Changes to a nanobody against the carrier domain of a Teredinibacter protein

The most distinctive residue of this site is a serine, the one in the Asp-Ser-Met motif where carrier proteins generally bear their phosphopantetheine arm. The target is a carrier domain-containing protein from Teredinibacter, and the binder is a nanobody of 125 residues. Structures and changes in binding alike are computed here, not measured. Residues are numbered sequentially along each chain as shown.

Target sequence: MSEVSVEQRLKELLLKLLEGSVNSDQLAYDTPLINGGLSIDSMVQLRLLNSMEEEFDIEVDDDDVEESVFQNLTTLANYVRSKL
Starting binder sequence: QVQLVESGGGSVQAGGSLRLSCAASGRTGGLKYMAWFRQAPGKERENVAVIRLRGGRGYYAESVKGRFTISRDNAKNTVYLQMNSLKPEDTAVYYCAAAEKLERFGVGESSFAYWGQGTQVTVSS

In silico complex, binder last:
Amino acid sequence: MSEVSVEQRLKELLLKLLEGSVNSDQLAYDTPLINGGLSIDSMVQLRLLNSMEEEFDIEVDDDDVEESVFQNLTTLANYVRSKL
Amino acid sequence: QVQLVESGGGSVQAGGSLRLSCAASGRTGGLKYMAWFRQAPGKERENVAVIRLRGGRGYYAESVKGRFTISRDNAKNTVYLQMNSLKPEDTAVYYCAAAEKLERFGVGESSFAYWGQGTQVTVSS
Repeated sequence: MSEVSVEQRLKELLLKLLEGSVNSDQLAYDTPLINGGLSIDSMVQLRLLNSMEEEFDIEVDDDDVEESVFQNLTTLANYVRSKL
Repeated sequence: QVQLVESGGGSVQAGGSLRLSCAASGRTGGLKYMAWFRQAPGKERENVAVIRLRGGRGYYAESVKGRFTISRDNAKNTVYLQMNSLKPEDTAVYYCAAAEKLERFGVGESSFAYWGQGTQVTVSS
């Protein structure tokens, strides 16, 4: 099954990084990640970037890494798609 | 083939500041990340801050966010840890570490191939 959306793949990565502290029902594609909502910390953000690079075979540019990219899974997915 | 040398450790009163430096030498051109770890007595070594060398963006443990700042020089051979508002619980040996790439889900010890000898930071109440 290779038709899983970028959003869903990112969701699975983030759920894995959060190690069960957040269940799937708590994480919608528009759930705020950094300003309210889950409030993922800086190290989780770095781990997510690293896992994204490997999952999608992309290279994240530090000049692109702004809070707007990490707003929610949809904005993150849009960033990933722009690098594919 | 990369050597890391820390400096700047010492003793300070709570509320004070220290600046740690880590100089990288040898075949440094492939390095993409540098980090500071710390190990307090009886505790596991923990990642405190990571910097992506290309862009200079820093990432922090929650326990130090807002108090510590990781940065690097223009040549990307030296990284710094500015430590402000120090607390007794910051007492630890601080280690510099470097990597050419990180593991998929990790920023822990195993992601970093190169390590310094450590420098002691002691914060007294």

The serine is S42 of the target. Around it, mostly on helices, the target offers a greasy surface (L13, L17, M43, L46, L49) beside an acidic one (E53, E54, E55, E59, D62). In the starting design, the binder's CDR2 spans both: Y59 lies against target S42, L46 and L49, while R52 forms salt bridges with target E53 and D62. In CDR3, binder F105 rests on target L13, K16, L17 and S51, and its neighbor R104 pairs with target E55. The starting design is the first running best.

Trial 1. With G55P and Y59D made together in CDR2, and the running best as reference, the binder's predicted affinity for the target decreases. The changes are not kept. Y59 had covered target S42, L46 and L49; D59 instead touches M43 and forms a salt bridge with R47. P55 gains contact with target V65, but binder V50 loses M43 and L46. A likely reason is that a small, charged side chain replaces a large aromatic one on a greasy surface, though the two changes are not separated.

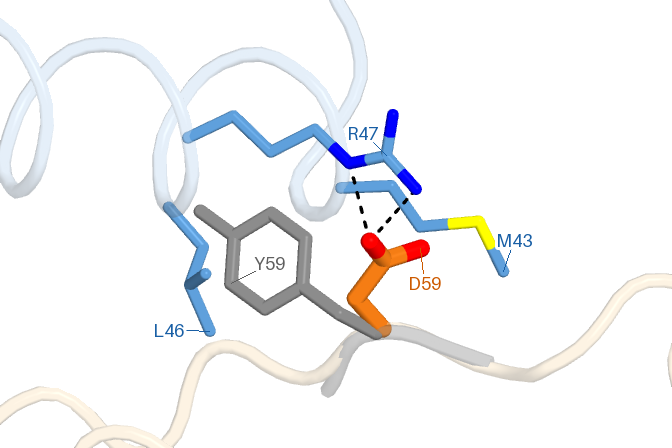
Close-up of Y59D, with the old binder laid onto the new pose: old side chain gray, new one orange, and target residues M43, L46 and R47 blue. The close-ups each come from a single predicted structure, whose polar contacts are dashed; the discussion ignores those that don't recur across predictions.

Trial 2. Predicted change in binding for G58A in CDR2 with R104L in CDR3: a decrease. The running best stays as it was. Position 58 only grazes target S42 before and after. R104 had paired backbone to backbone with target S51 and formed a salt bridge with E55; L104 still lies against S51 and E54 but loses both of those bonds. Leucine has no charge to offer the acidic E55, which may account for the loss, although G58A cannot be excluded.

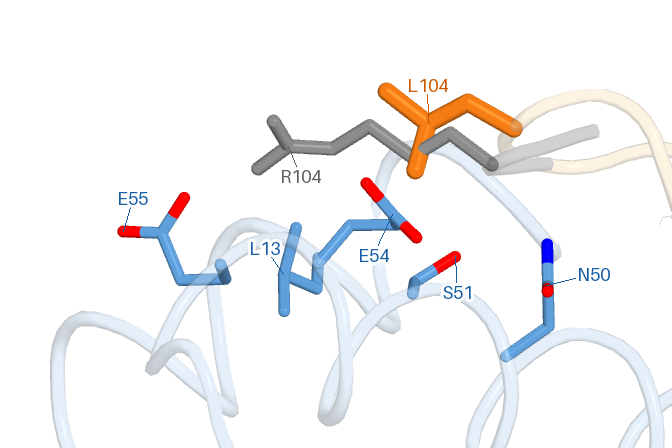
Close-up of R104L, with target residues L13, N50, S51, E54 and E55.

Trial 3. Binding to the target is assessed for the Y59N variant, a single change in CDR2; it is predicted to bind less strongly than the running best, which stands. N59 keeps contact with target S42 and L46 but gives up L49. Elsewhere, binder Y33 gains a hydrogen bond to target N50 and R54 reaches D61, while R57 loses V65 and E62 loses D41. The likely reason is that asparagine is smaller and more polar than tyrosine, and so covers the greasy surface less well.

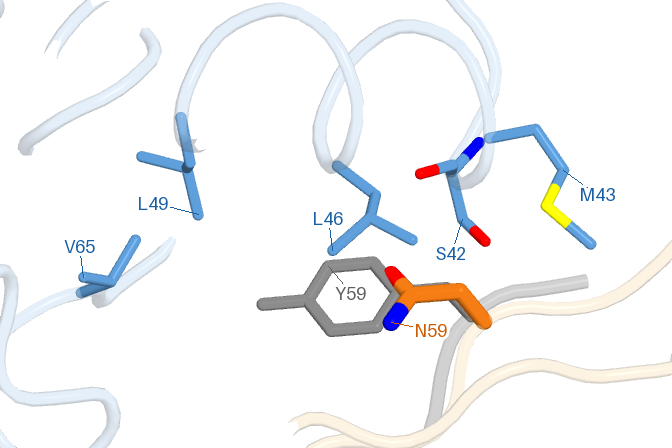
Close-up of Y59N, with target residues S42, M43, L46, L49 and V65.

Trial 4. If Y59L in CDR2 and R104S in CDR3 are engineered into this binder together, the target is predicted to find it a much looser partner. Neither change is carried forward. The model does not settle on a reliable arrangement for the variant, so there are no new contacts to compare. What is at stake is Y59's contact with target S42, L46 and L49, and R104's salt bridge with E55. Serine cannot supply that charge, and leucine is not aromatic; either loss could contribute.

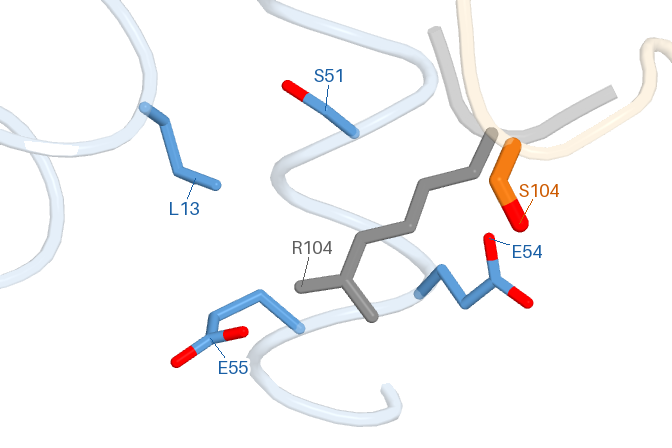
Close-up of R104S, with the variant laid onto the earlier design's pose and target residues L13, S51, E54 and E55.

Trial 5. Following R52N and R57K, both in CDR2, the binder's predicted affinity for the target is about maintained relative to the running best. The changes are not adopted. N52 still touches target D62 but loses R52's salt bridges with E53 and D62 and its side-chain hydrogen bond to the backbone of V60. K57 exchanges contact with target V65 for contact with D62, including a hydrogen bond from its own backbone. Binder K32 gains a salt bridge with target E53, which may offset part of the lost charge pairing.

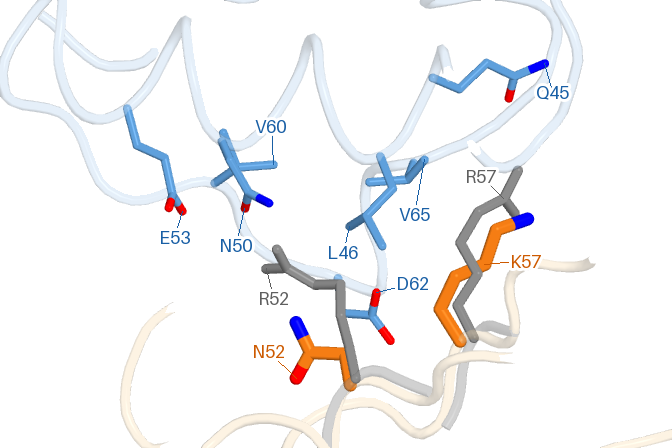
Close-up of R52N and R57K, with target residues Q45, L46, N50, E53, V60, D62 and V65.

Trial 6. Predicted change in binding for R57V and Y59Q, both in CDR2: a large decrease. The running best is unchanged. Before the changes, R57 touches target V65 and its side chain hydrogen-bonds to that residue's backbone, while Y59 covers S42, L46 and L49. The variant has no dependable modelled pose, so its contacts cannot be read. Glutamine is polar and lacks tyrosine's aromatic ring, a plausible source of trouble at position 59, but the share due to R57V is unknown.

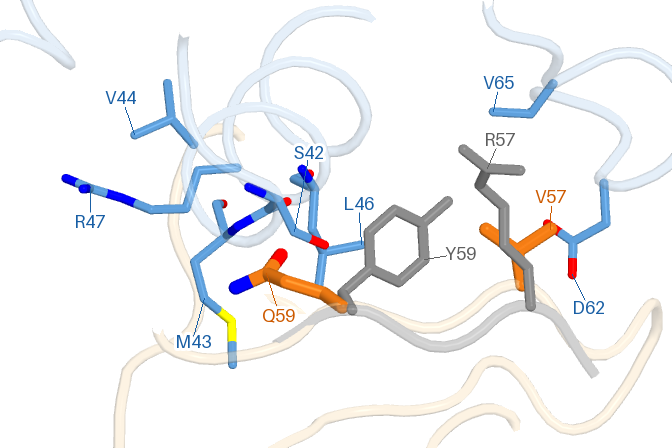
Close-up of Y59Q and R57V, with the variant laid onto the earlier design's pose and target residues S42, M43, V44, L46, R47, D62 and V65.

Trial 7. Binding is next assessed for the Y33R variant, a single change in CDR1; it is predicted to bind far less strongly than the running best, and is dropped. Y33 sits at the edge of the interface, in slight contact with target N50 and E53. An arginine near E53 might seem well matched in charge, yet the model finds no trustworthy placement for the variant. The contacts therefore do not explain the size of the loss.

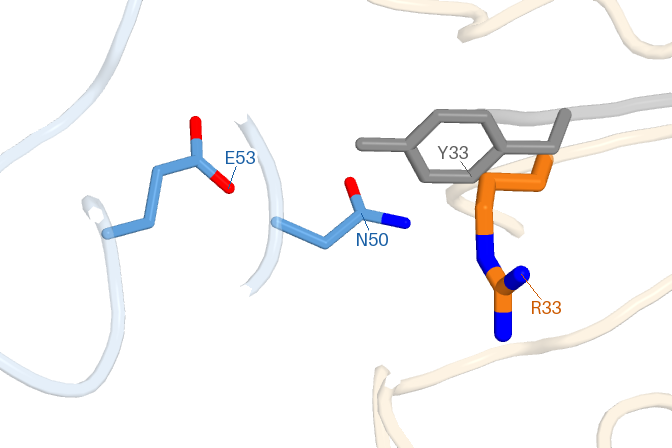
Close-up of Y33R, with target residues N50 and E53.

Trial 8. If R52T and R57K are engineered into CDR2 of this binder, the target is predicted to find it a nearly unchanged partner. The running best is retained. T52 loses R52's salt bridges with target E53 and D62 but keeps contact with D62 and hydrogen-bonds to it. K57 touches both D62 and V65. Threonine is polar enough to keep a bond to D62, which may be why so little changes when the arginine's charge is removed.

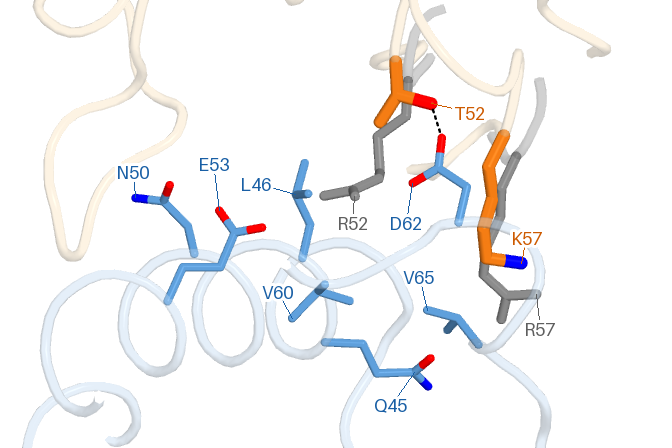
Close-up of R52T and R57K, with target residues Q45, L46, N50, E53, V60, D62 and V65.

Trial 9. Following G55T, a single change in CDR2, the binder's predicted affinity for the target decreases relative to the running best. The change is not kept. G55 had only brushed target D62; T55 lies against it and forms a hydrogen bond with it. Binder R104 also gains a backbone hydrogen bond to target S51. On contacts alone this looks like an improvement, so the contacts do not explain the result.

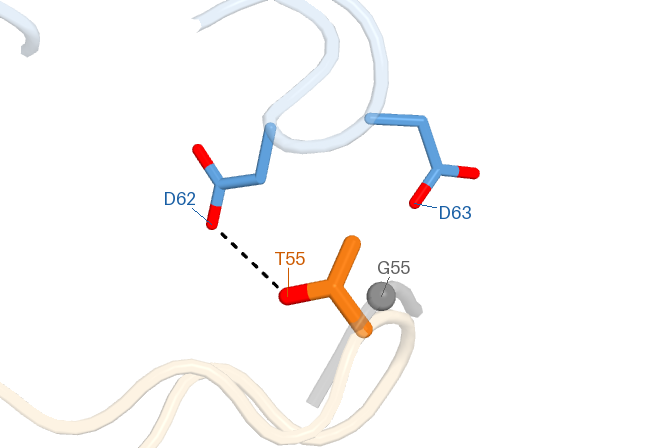
Close-up of G55T, with target residues D62 and D63.

Trial 10. Predicted change in binding for Y33W in CDR1 with L102I in CDR3: a decrease. The running best holds. W33 gains firm contact with target L46 and N50, whereas I102 keeps only a trace of L102's contact with N50. Binder R54 gains a side-chain hydrogen bond to the backbone of target V60, and R104 a backbone one to S51. The gains outnumber the losses, so the contacts leave the outcome unexplained, and neither change can be singled out.

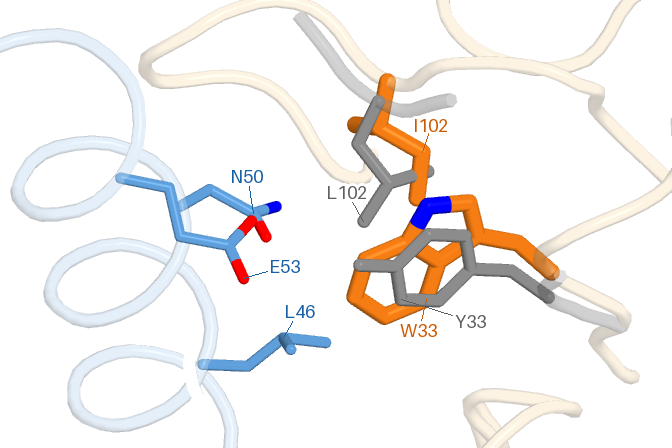
Close-up of Y33W and L102I, with target residues L46, N50 and E53.

Trial 11. Binding is assessed for the variant with Y59F in CDR2 and V107I in CDR3; it is predicted to bind more strongly than the running best, and it becomes the new one. F59 keeps tyrosine's contacts with target S42, L46 and L49. I107 retains V107's contacts with L46 and R47 and adds M43. Binder R57 loses contact with V65. Both new side chains are greasier than the old, which probably suits this surface, but their contributions are not separated.

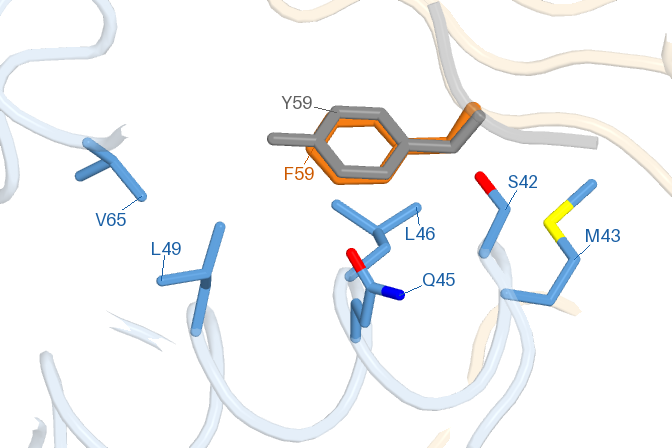
Close-up of Y59F, with target residues S42, M43, Q45, L46, L49 and V65.

Trial 12. If R54K and R57L are engineered into CDR2 of this binder, the target is predicted to find it a tighter partner. Both changes are carried forward in the new running best. R54 had made only slight contact with target E59, V60 and D61; K54 forms a salt bridge with E59. L57 keeps the backbone hydrogen bond to D62 and rests on D62 and V65, giving up R57's side-chain bond to the backbone of V65. Binder G55 gains a backbone hydrogen bond to D62. Opposite charges at E59 and a greasy contact at V65 may both help.

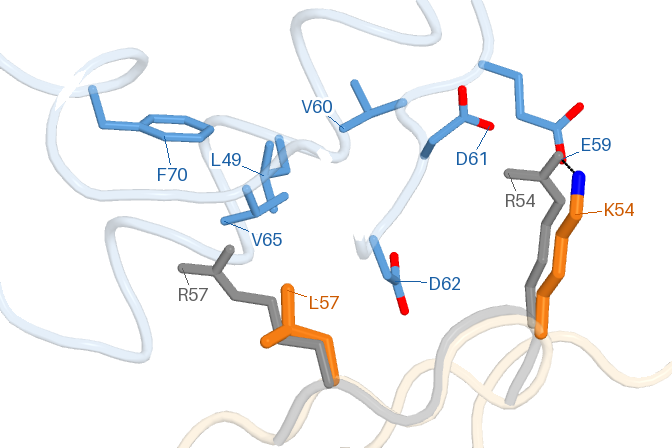
Close-up of R57L and R54K, with target residues L49, E59, V60, D61, D62, V65 and F70.

Trial 13. Following A99V, a single change in CDR3, the binder's predicted affinity for the target increases relative to the running best. The change is kept, and the variant is the new running best. Neither A99 nor V99 holds a steady contact with the target, so any benefit would have to be indirect. The contacts do not show how it arises.

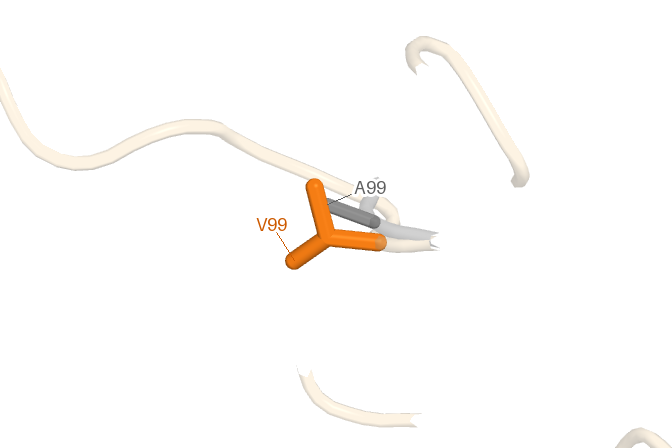
Close-up of A99V, where no target residue is close enough to be drawn.

Trial 14. Predicted change in binding for L57N in CDR2 with F105W in CDR3: a large decrease. Both changes are discarded. N57 keeps contact with target V65 but loses D62, including the backbone hydrogen bond. W105 still lies against L13, K16, L17 and S51, yet its backbone no longer bonds to R47. Binder G56 and E103 also lose backbone hydrogen bonds, to D62 and N50. Tryptophan's greater bulk may disturb a spot that phenylalanine fills, but L57N could be equally responsible.

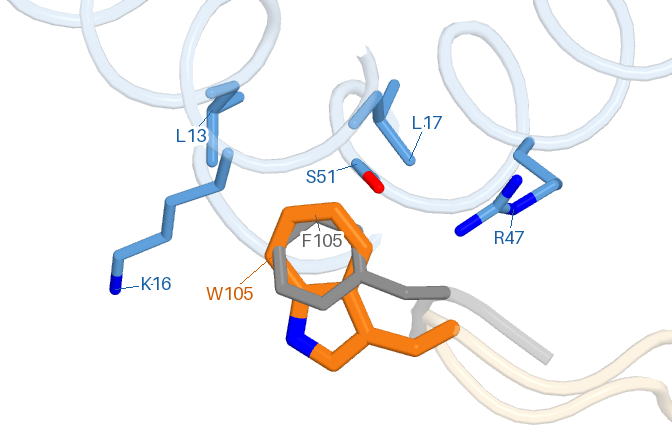
Close-up of F105W, with target residues L13, K16, L17, R47 and S51.

Trial 15. Binding is assessed for the K101R variant, a single change in CDR3; it is predicted to bind less strongly than the running best, which remains in place. K101 makes only slight contact with target E54, while R101 forms a salt bridge with it. The positive charge is the same and the pairing looks better, so the contacts do not account for the decline.

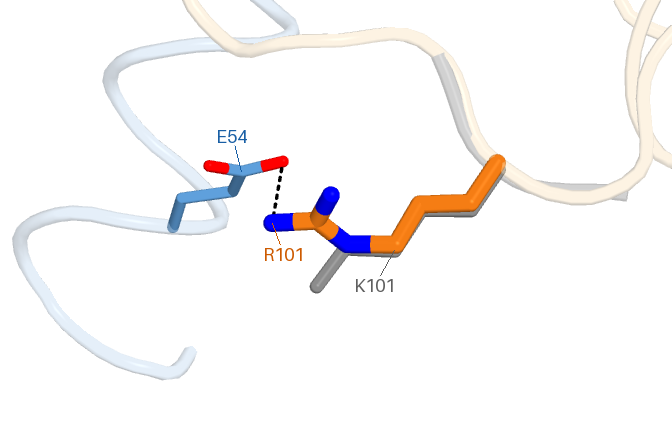
Close-up of K101R, with target residue E54.

Trial 16. If R104G and F105I are engineered into CDR3 of this binder, the target is predicted to find it a much looser partner. The running best is kept. R104 had formed salt bridges with target E54 and E55 and lain against S51; G104 retains only a backbone hydrogen bond to N50. F105 had covered L13, K16, L17 and S51; I105 reaches L17 alone and loses the backbone bond to R47. Losing both a charge and an aromatic ring plausibly explains the drop, without showing which matters more.

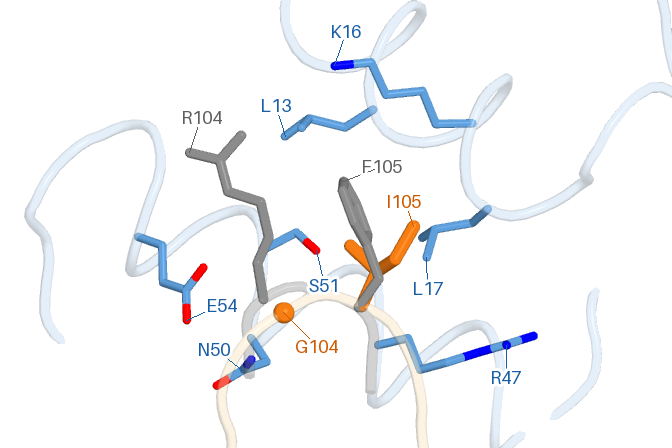
Close-up of F105I and R104G, with target residues L13, K16, L17, R47, N50, S51 and E54.

Trial 17. Following F59M, a single change in CDR2, the binder's predicted affinity for the target decreases greatly relative to the running best. The change is rejected. M59 keeps target S42 and L46 but loses Q45. Binder R52 and L102 gain contact with L46, and R104 gains a backbone hydrogen bond to S51, while I107 loses M43, L102 loses N50 and E62 loses D41. Methionine is greasy but not aromatic, which suggests that the ring itself matters here.

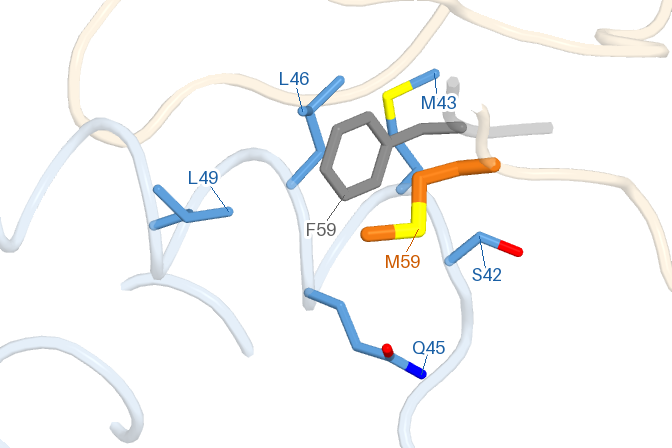
Close-up of F59M, with target residues S42, M43, Q45, L46 and L49.

The best design overall is the running best from trial 13. It differs from the start by R54K, R57L, Y59F, A99V and V107I, and is predicted to bind far more strongly than the starting design.

Final binder sequence: QVQLVESGGGSVQAGGSLRLSCAASGRTGGLKYMAWFRQAPGKERENVAVIRLKGGLGFYAESVKGRFTISRDNAKNTVYLQMNSLKPEDTAVYYCAAVEKLERFGIGESSFAYWGQGTQVTVSS

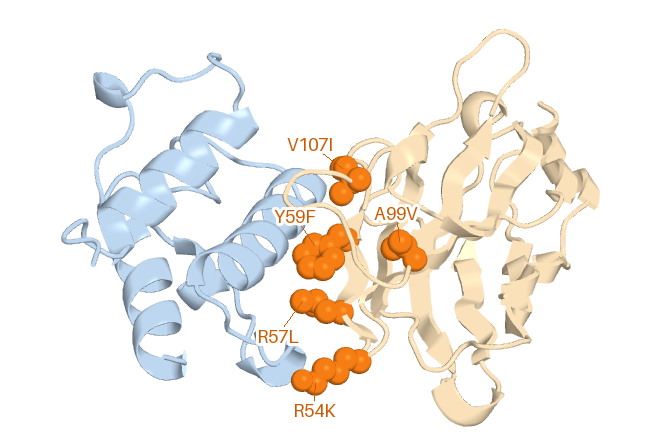
The whole final complex, with the target pale blue, the binder pale orange, and the side chains that differ from the start shown as orange spheres.

What this target wants from a binder, as far as the predictions go, is an aromatic side chain over S42 and L46, greasy support around it, and positive charge facing the acidic residues. Position 59 is the clearest case. Tyrosine and phenylalanine serve there, while asparagine and methionine each fail alone, and aspartate, leucine and glutamine fail in company with other changes. Isoleucine at 107 is favored beside F59, over M43, L46 and R47.

In CDR3, the predictions favor keeping phenylalanine at 105, against L13, K16 and L17, and arginine at 104, facing E54 and E55. Every replacement tried at either position loses, though always alongside a second change. At the rim, lysine at 54 to meet E59 and leucine at 57 to rest on V65 are favored as a pair. R52 looks more replaceable: asparagine and threonine are roughly neutral there, at least together with R57K.

The predictions advise against arginine at 33, threonine at 55 and arginine at 101, each of which loses alone. Two of these add bonds to acidic target residues, so an extra polar contact is no guarantee of a better design. Nor is direct contact essential to a gain, as valine at 99 shows.